# Side-chain variants of a minibinder against a DJ-1/PfpI family protein

The target was a DJ-1/PfpI family protein.

Target sequence: MKVMVPLADGFEEIEAFAVIDILRRAGIEVDTVGLKGSIVESKHGVRVMADKRLNEINADKYDAIILPGGSPGYKNLANSNKLMEILKKFNDENKLIGAICASPLILAREGLLNDKKATAYPGLERKLPHPRGGRVVVDDNIVTSQGPGTAVEFALKIVEILAGVTKAERLKRELVV

Starting minibinder sequence: MTEAEIRRFDAIIETAFRTGDYRFTDDEIRIFRKMLKRARRLGDLRSQFLAKRLLAAYEAGRRETAAKLR

Predicted structure:
């Protein structure tokens, strides 16, 4: 299983790194993908070097895409036409799409949540067509979560889907969750 | 669903993802649909995801082939 985590300037650090760390602990291959270049600055000023740039990747090689939140990070993700094309292609192929915090609004705007239950950052879920109050919501190929405080739970649910419940439960114990 | 069918499902997954070949027989599609029904009943998220991925890949391949023949 191979996962892409797109990073844009203003991304939420906890949400992005919980996904990266926990999925890699599970043996899931994770590429961080910078939208414009390799150096990306987080919402709170951490500069990271992404593994790949968006114009360098072959989207067909990935099984999942996970959108971290953060303002303005989620807006910068939403402004990438190539990323929106990748989201639609992944949805058509029933690849896994994860979004956390404000990033579920991207999925709603692109029509991917028209028949799907989802959650988002508290208060923003009312902008979704089928909002739910759960900390992590799974509907078909879509996994959504609320924010930094649910990021570990969100990542563990992704591990359960991609690698199975036994591995997710083992990691939960190892992470002291 | 039989244990033999479950083992066959697992073998098909391994081959399909390793090779990128999603050309499936009608019997293999039947196994995917049986697995999907079983996985939904048991709350097995991984098997649901895999079965739906294989069915979606099969459908995409069929559409691509039909377009080339027109």
């Amino acid at each position: 299983m191979k996962v892409m985590v797109p990073l844009a300037d203003g991304f939420e650090e906890i949400e992005a790194f919980a996904v990266i760390d926990i999925l890699r602990r599970a043996g899931i291959e994770v590429d961080t993908v910078g939208l414009k270049g390799s150096i990306v600055e987080s919402k709170h000023g951490v500069r990271v070097m992404a593994d790949k740039r968006l114009n360098e990747i072959n989207a067909d090689k990935y099984d999942a895409i996970i959108l971290p939140g953060g303002s303005p990070g989620y807006k910068n993700l939403a402004n990438s036409n190539k990323l929106m094309e990748i989201l639609k292609k992944f949805n058509d192929e029933n690849k896994l799409i994860g979004a956390i915090c404000a990033s579920p609004l991207i999925l709603a705007r692109e029509g991917l949540l028209n028949d799907k239950k989802a959650t988002a950052y508290p208060g923003l879920e009312r902008k979704l067509p089928h909002p739910r109050g759960g900390r992590v919501v799974v509907d078909d190929n879509i996994v959504t979560s609320q924010g930094p405080g649910t990021a570990v739970e969100f990542a563990l649910k992704i591990v359960e889907i991609l690698a199975g419940v036994t591995k997710a439960e083992r990691l939960k114990r190892e992470l002291v969750v | 669903m039989t244990e033999a069918e479950i083992r066959r499902f697992d073998a098909i997954i391994e081959t399909a993802f390793r090779t990128g070949d999603y050309r499936f027989t009608d019997d293999e599609i039947r196994i995917f649909r049986k697995m999907l029904k079983r996985a939904r009943r048991l709350g097995d998220l991984r098997s649901q995801f895999l079965a739906k991925r294989l069915l979606a890949a099969y459908e995409a391949g069929r559409r691509e082939t039909a377009a080339k023949l027109r």

All structures and effects on binding reported here came from computation rather than measurement.

## The face of the third helix

The first mutant combined Phe49→Trp and Ala56→Val in the binder's third helix, and its predicted affinity rose above that of the starting design. Phe49 had rested against target residues Met1, Lys95, Leu96, Ile161 and Leu162. Tryptophan kept all but Lys95 and added a hydrogen bond to the target's Asn94 backbone, which a phenyl ring cannot donate. Val56 reached Asn94 while retaining alanine's contact with target Glu93. Elsewhere, binder Arg46 gained a hydrogen bond to the Leu162 backbone, and binder Arg53 came close to the like-charged Lys95. Either edit could have supplied the gain, and both were carried forward as the reference.

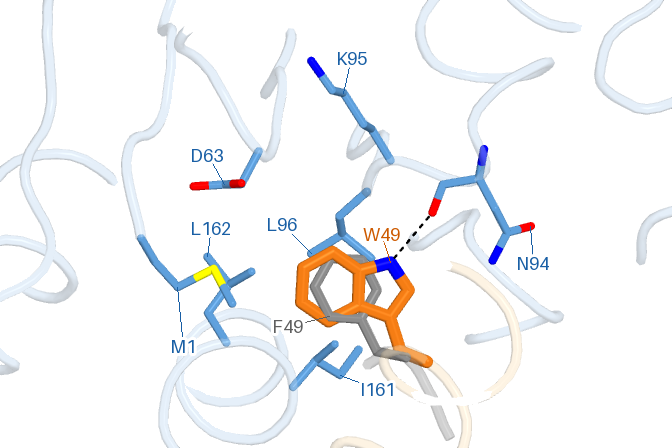
Phe49→Trp is shown with the old side chain in gray, the new one in orange, and target residues including Met1, Asn94 and Leu96 in blue. Here and below, any dashes link polar atoms that lie close in one sampled model; only those that persist from model to model count as bonds in the text.

With Trp49→Asn and Lys52→Tyr, the modelled interaction became far weaker. The mutant could not be placed reliably, so its new contacts were unknown. Asparagine was probably too small and polar to cover the hydrophobic patch beneath Trp49, and tyrosine lacked the charge for the salt bridge from Lys52 to target Asp140.

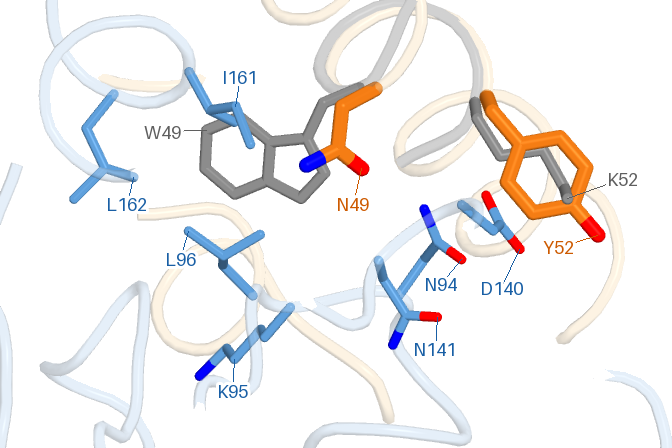
Trp49→Asn and Lys52→Tyr are overlaid on the reference pose near target Asn94, Leu96 and Asp140.

Leu45→Pro and Arg53→Gly lowered predicted affinity sharply, again leaving the binding mode uncertain. In the reference, Leu45 lay against target Ile161 and Arg53 formed a salt bridge with target Asp63. Proline and glycine both tend to destabilize helices, so the loss may have involved the third helix itself as well as these contacts.

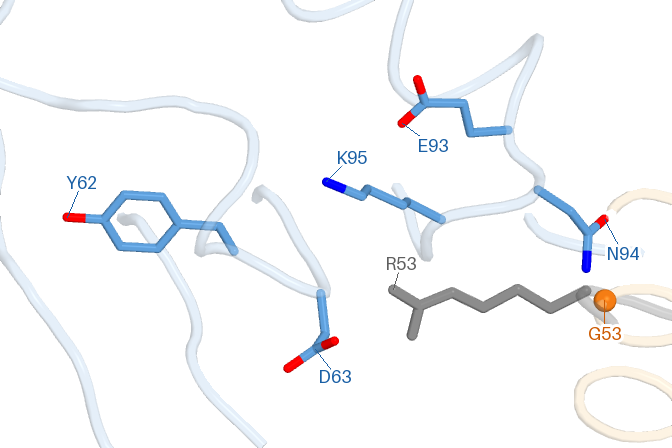
Arg53→Gly appears beside target Asp63, Asn94 and Lys95.

Pairing Arg46→Leu with Trp49→Ser gave a much weaker modelled interaction and no dependable structure of the complex. Arg46 had extended along target Ile161, Ala163 and Gly164. Leucine could not reproduce its side-chain hydrogen bonding, and serine offered little of tryptophan's surface, which plausibly loosened neighbouring attachment points together.

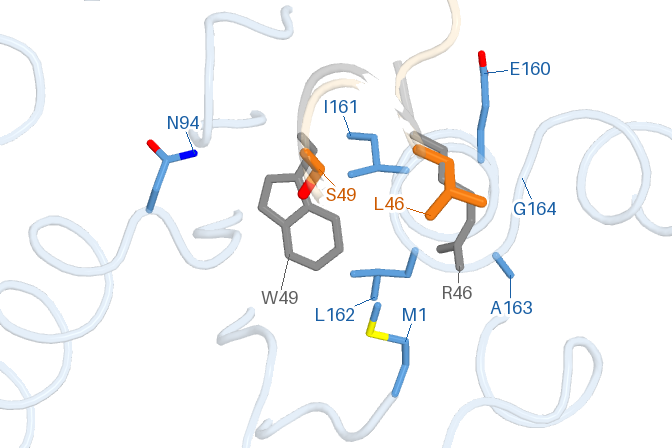
Arg46→Leu and Trp49→Ser are drawn with target Met1, Asn94 and Glu160 through Gly164.

## Binder positions outside the contact surface

The next mutant carried Tyr22→Arg in a loop and Ser47→Asn in the third helix. Predicted affinity rose. Neither position touched the target consistently before or after the change, so the contacts did not explain the result. Both edits joined Trp49 and Val56 in the reference.

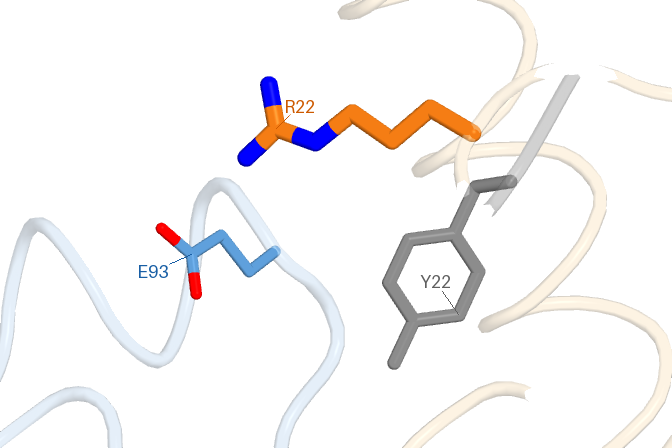
Tyr22→Arg is shown with target Glu93.

## The hydrophobic patch and its polar border

When Arg46→Ala was combined with Arg53→Gly, the modelled interaction weakened greatly. Ala46 retained only target Ile161, losing Ala163, Gly164 and the hydrogen bond to Leu162. Gly53 gave up the salt bridge to target Asp63 and merely grazed Asn94. Binder Phe17 came to rest on target Met1, but this apparently could not offset the removal of two long side chains.

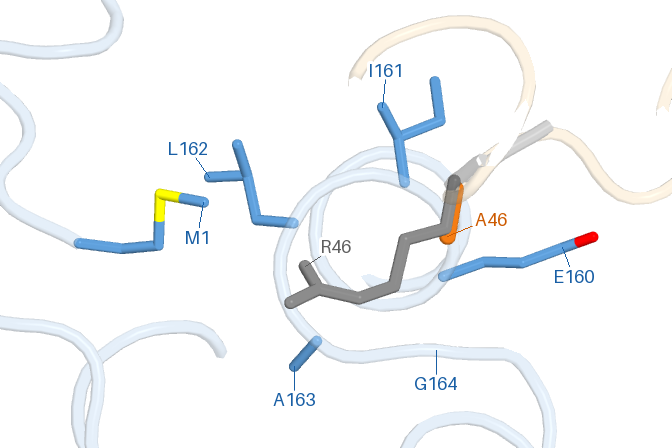
Arg46→Ala is seen against target Ile161, Leu162, Ala163 and Gly164.

Lys52→Thr with Val56→Glu caused a steep fall in predicted affinity. Lys52 had contacted target Asn94 and paired with Asp140, whereas the shorter, neutral threonine only brushed Asn94. Glu56 exchanged valine's packing on target Glu93 and Asn94 for marginal contact with Asp92 and Asn94. Removing a positive charge and adding a negative one probably suited this acidic border poorly.

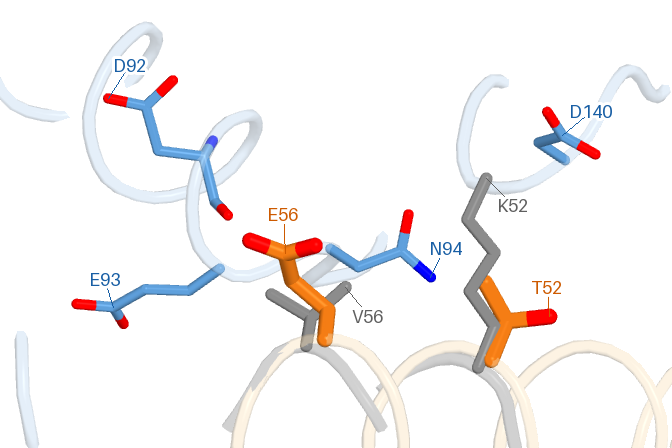
Lys52→Thr and Val56→Glu appear with target Asp92, Glu93, Asn94 and Asp140.

The mutant bearing Arg46→Leu and Trp49→Gln had a far weaker modelled interaction, and its position on the target was unresolved. In the reference, Trp49 covered the hydrophobic patch and also touched target Asn141. Glutamine can donate a hydrogen bond as tryptophan does, but it has no broad aromatic face. That deficit could not be separated from the loss of Arg46.

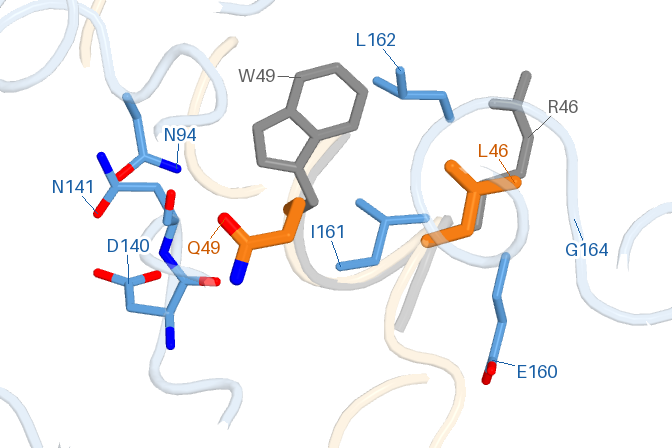
Arg46→Leu and Trp49→Gln are superimposed on the reference pose beside target Asn94, Asn141, Ile161 and Leu162.

After Arg46→Phe and Trp49→Ser, predicted affinity was again much lower. Phe46 lay against target Leu162, Ala163 and Gly164 but lacked arginine's hydrogen bond. Ser49 kept only a faint contact with target Ile161, and binder Leu45 lost the contact with target Val138 that it made in the reference. An aromatic ring at position 46 thus seemed unable to replace the one removed from position 49.

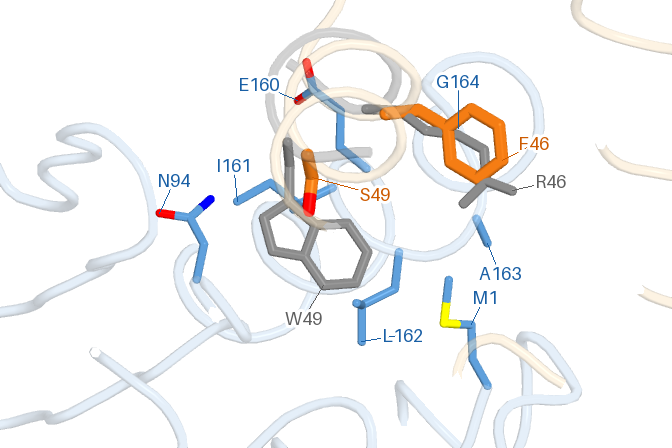
Arg46→Phe and Trp49→Ser are displayed with target Met1, Asn94 and Ile161 through Gly164.

## The flanks of the interface

Leu45→Asp together with Arg53→Lys weakened the modelled interaction. Asp45 stayed against target Val138 and Ile161 and formed a salt bridge with Lys157, but it also sat near the negatively charged Glu160. Lys53 preserved the salt bridge to target Asp63 and touched Asn94. Binder Phe17 and Gln48 gained contacts with target Met1 and Asp140, respectively, and binder Arg46 hydrogen-bonded to the Ile161 backbone. The cost of placing a carboxylate beside nonpolar residues and a like charge may have outweighed these additions.

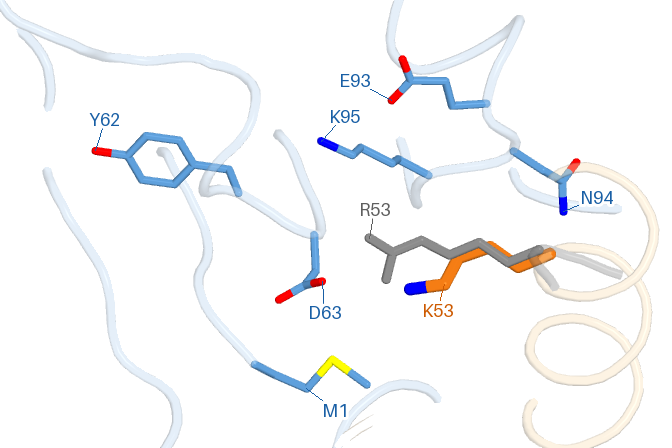
Arg53→Lys is pictured near target Asp63, Asn94 and Lys95.

For Leu45→Gln and Arg46→Ser, predicted affinity fell. Gln45 kept target Val138 and hydrogen-bonded to Lys157, but left Ile161. Ser46 touched Ile161 and bonded to its backbone, without arginine's reach to target Leu162, Ala163 and Gly164. Binder Phe17 again met target Met1. The new polar contacts appeared to be a poor exchange for the lost packing.

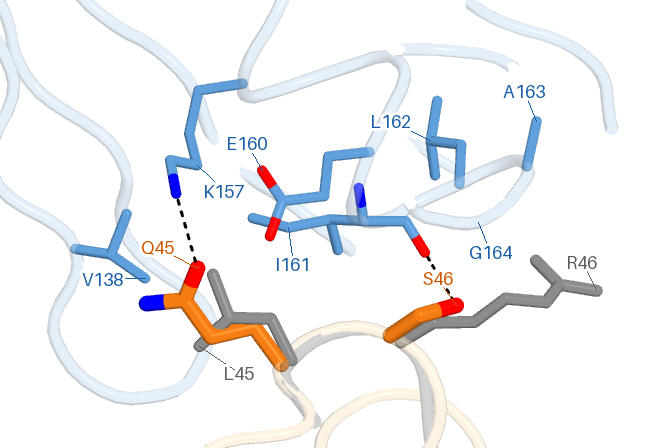
Leu45→Gln and Arg46→Ser are shown among target Val138, Lys157 and Glu160 through Gly164.

Introducing Arg46→Ile and Val56→His made the modelled interaction much weaker, and no trustworthy arrangement of the complex emerged. Isoleucine has no side-chain donor for the target's Leu162 backbone, while histidine may have fitted less well than valine against target Glu93 and Asn94. Both explanations remained tentative.

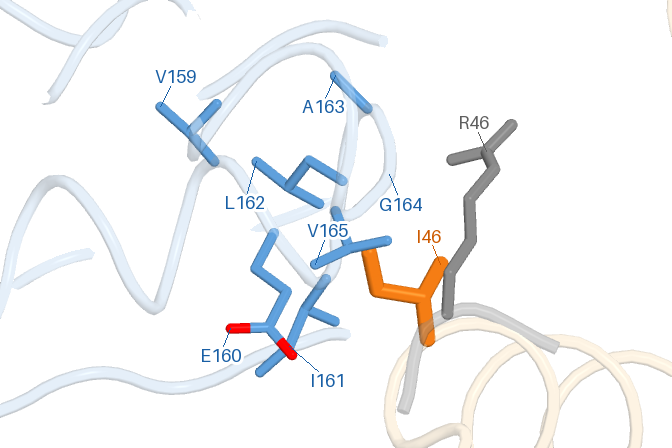
Arg46→Ile is laid over the reference pose alongside target Val159 through Val165.

At the same positions, Arg46→Met and Val56→Tyr reduced predicted affinity. Methionine, long and flexible, preserved the packing on target Ile161, Ala163 and Gly164 but not the hydrogen bond. Tyr56 added target Asp92 to valine's contacts, while binder Leu45 and Lys52 lost their packing on target Val138 and Asn94, respectively. The missing bond, a shift caused by the bulky ring, or both could have been responsible.

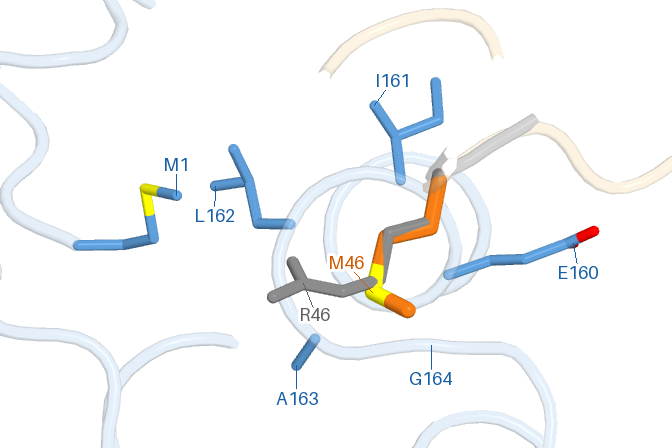
Arg46→Met is drawn beside target Ile161, Leu162, Ala163 and Gly164.

Ile29→Ala, in the second helix, was paired with Arg53→Thr, and the modelled interaction grew stronger. Position 29 had no persistent target contact in either form. Arg53 had paired with target Asp63 while lying near the positive Lys95; threonine instead hydrogen-bonded to both the backbone and side chain of target Asn94. These bonds and relief from repulsion may have more than repaid the lost salt bridge, although a contribution from Ala29 could not be excluded. Binder Phe17 also contacted target Met1, as it had in some less favourable mutants. This mutant became the reference.

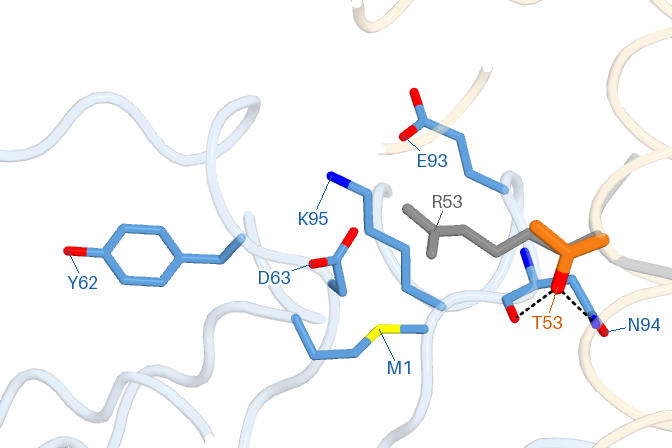
Arg53→Thr appears with target Asp63, Asn94 and Lys95.

With Leu45→Gly and Val56→Glu, predicted affinity dropped far below that reference, and no reliable binding mode was found. Glycine removed the side chain that had covered target Val138 and Ile161 and probably loosened the helix. Glutamate would have put a negative charge near target Glu93.

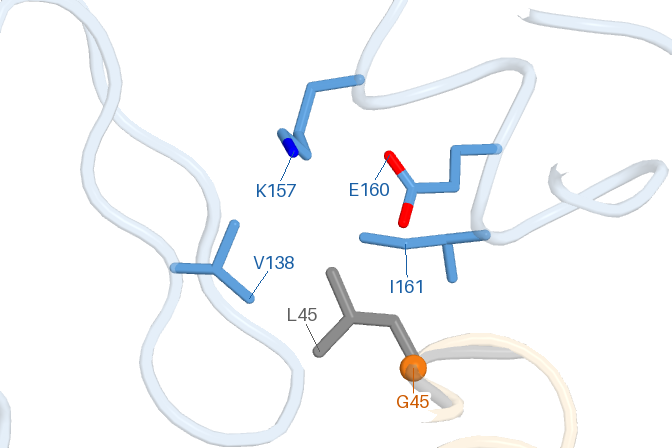
Leu45→Gly is overlaid on the reference pose near target Val138, Lys157, Glu160 and Ile161.

## The interface as a whole

The best design carried Tyr22→Arg, Ile29→Ala, Ser47→Asn, Phe49→Trp, Arg53→Thr and Ala56→Val. Its predicted affinity was far higher than that of the starting design, and its interface was modelled with confidence.

Final minibinder sequence: MTEAEIRRFDAIIETAFRTGDRRFTDDEARIFRKMLKRARRLGDLRNQWLAKTLLVAYEAGRRETAAKLR

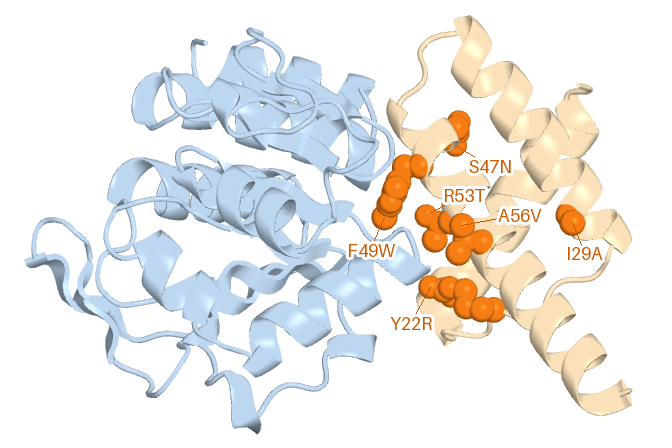
The final complex is shown with the target in pale blue, the binder in pale orange, and side chains that differ from the start as orange spheres.

The predictions favoured an interface carried by the binder's third helix, supported by Phe17 against target Met1 and Asp63. At its centre, they preferred tryptophan at position 49, covering target Met1, Leu96, Ile161 and Leu162 while bonding to the Asn94 backbone. On one flank they favoured nonpolar Leu45 against target Val138 and Ile161, and the long donor Arg46 reaching the Leu162 backbone. On the other they favoured positive Lys52 opposite target Asp140, small polar Thr53 bonding to Asn94, and compact nonpolar Val56 beside Glu93.

Because the edits came in pairs, these preferences for individual positions remained inferences. The predictions argued against smaller polar residues at binder position 49, replacement of Arg46 or Lys52, acidic side chains at 45 or 56, bulky rings at 56, and glycine or proline within the contacting helix.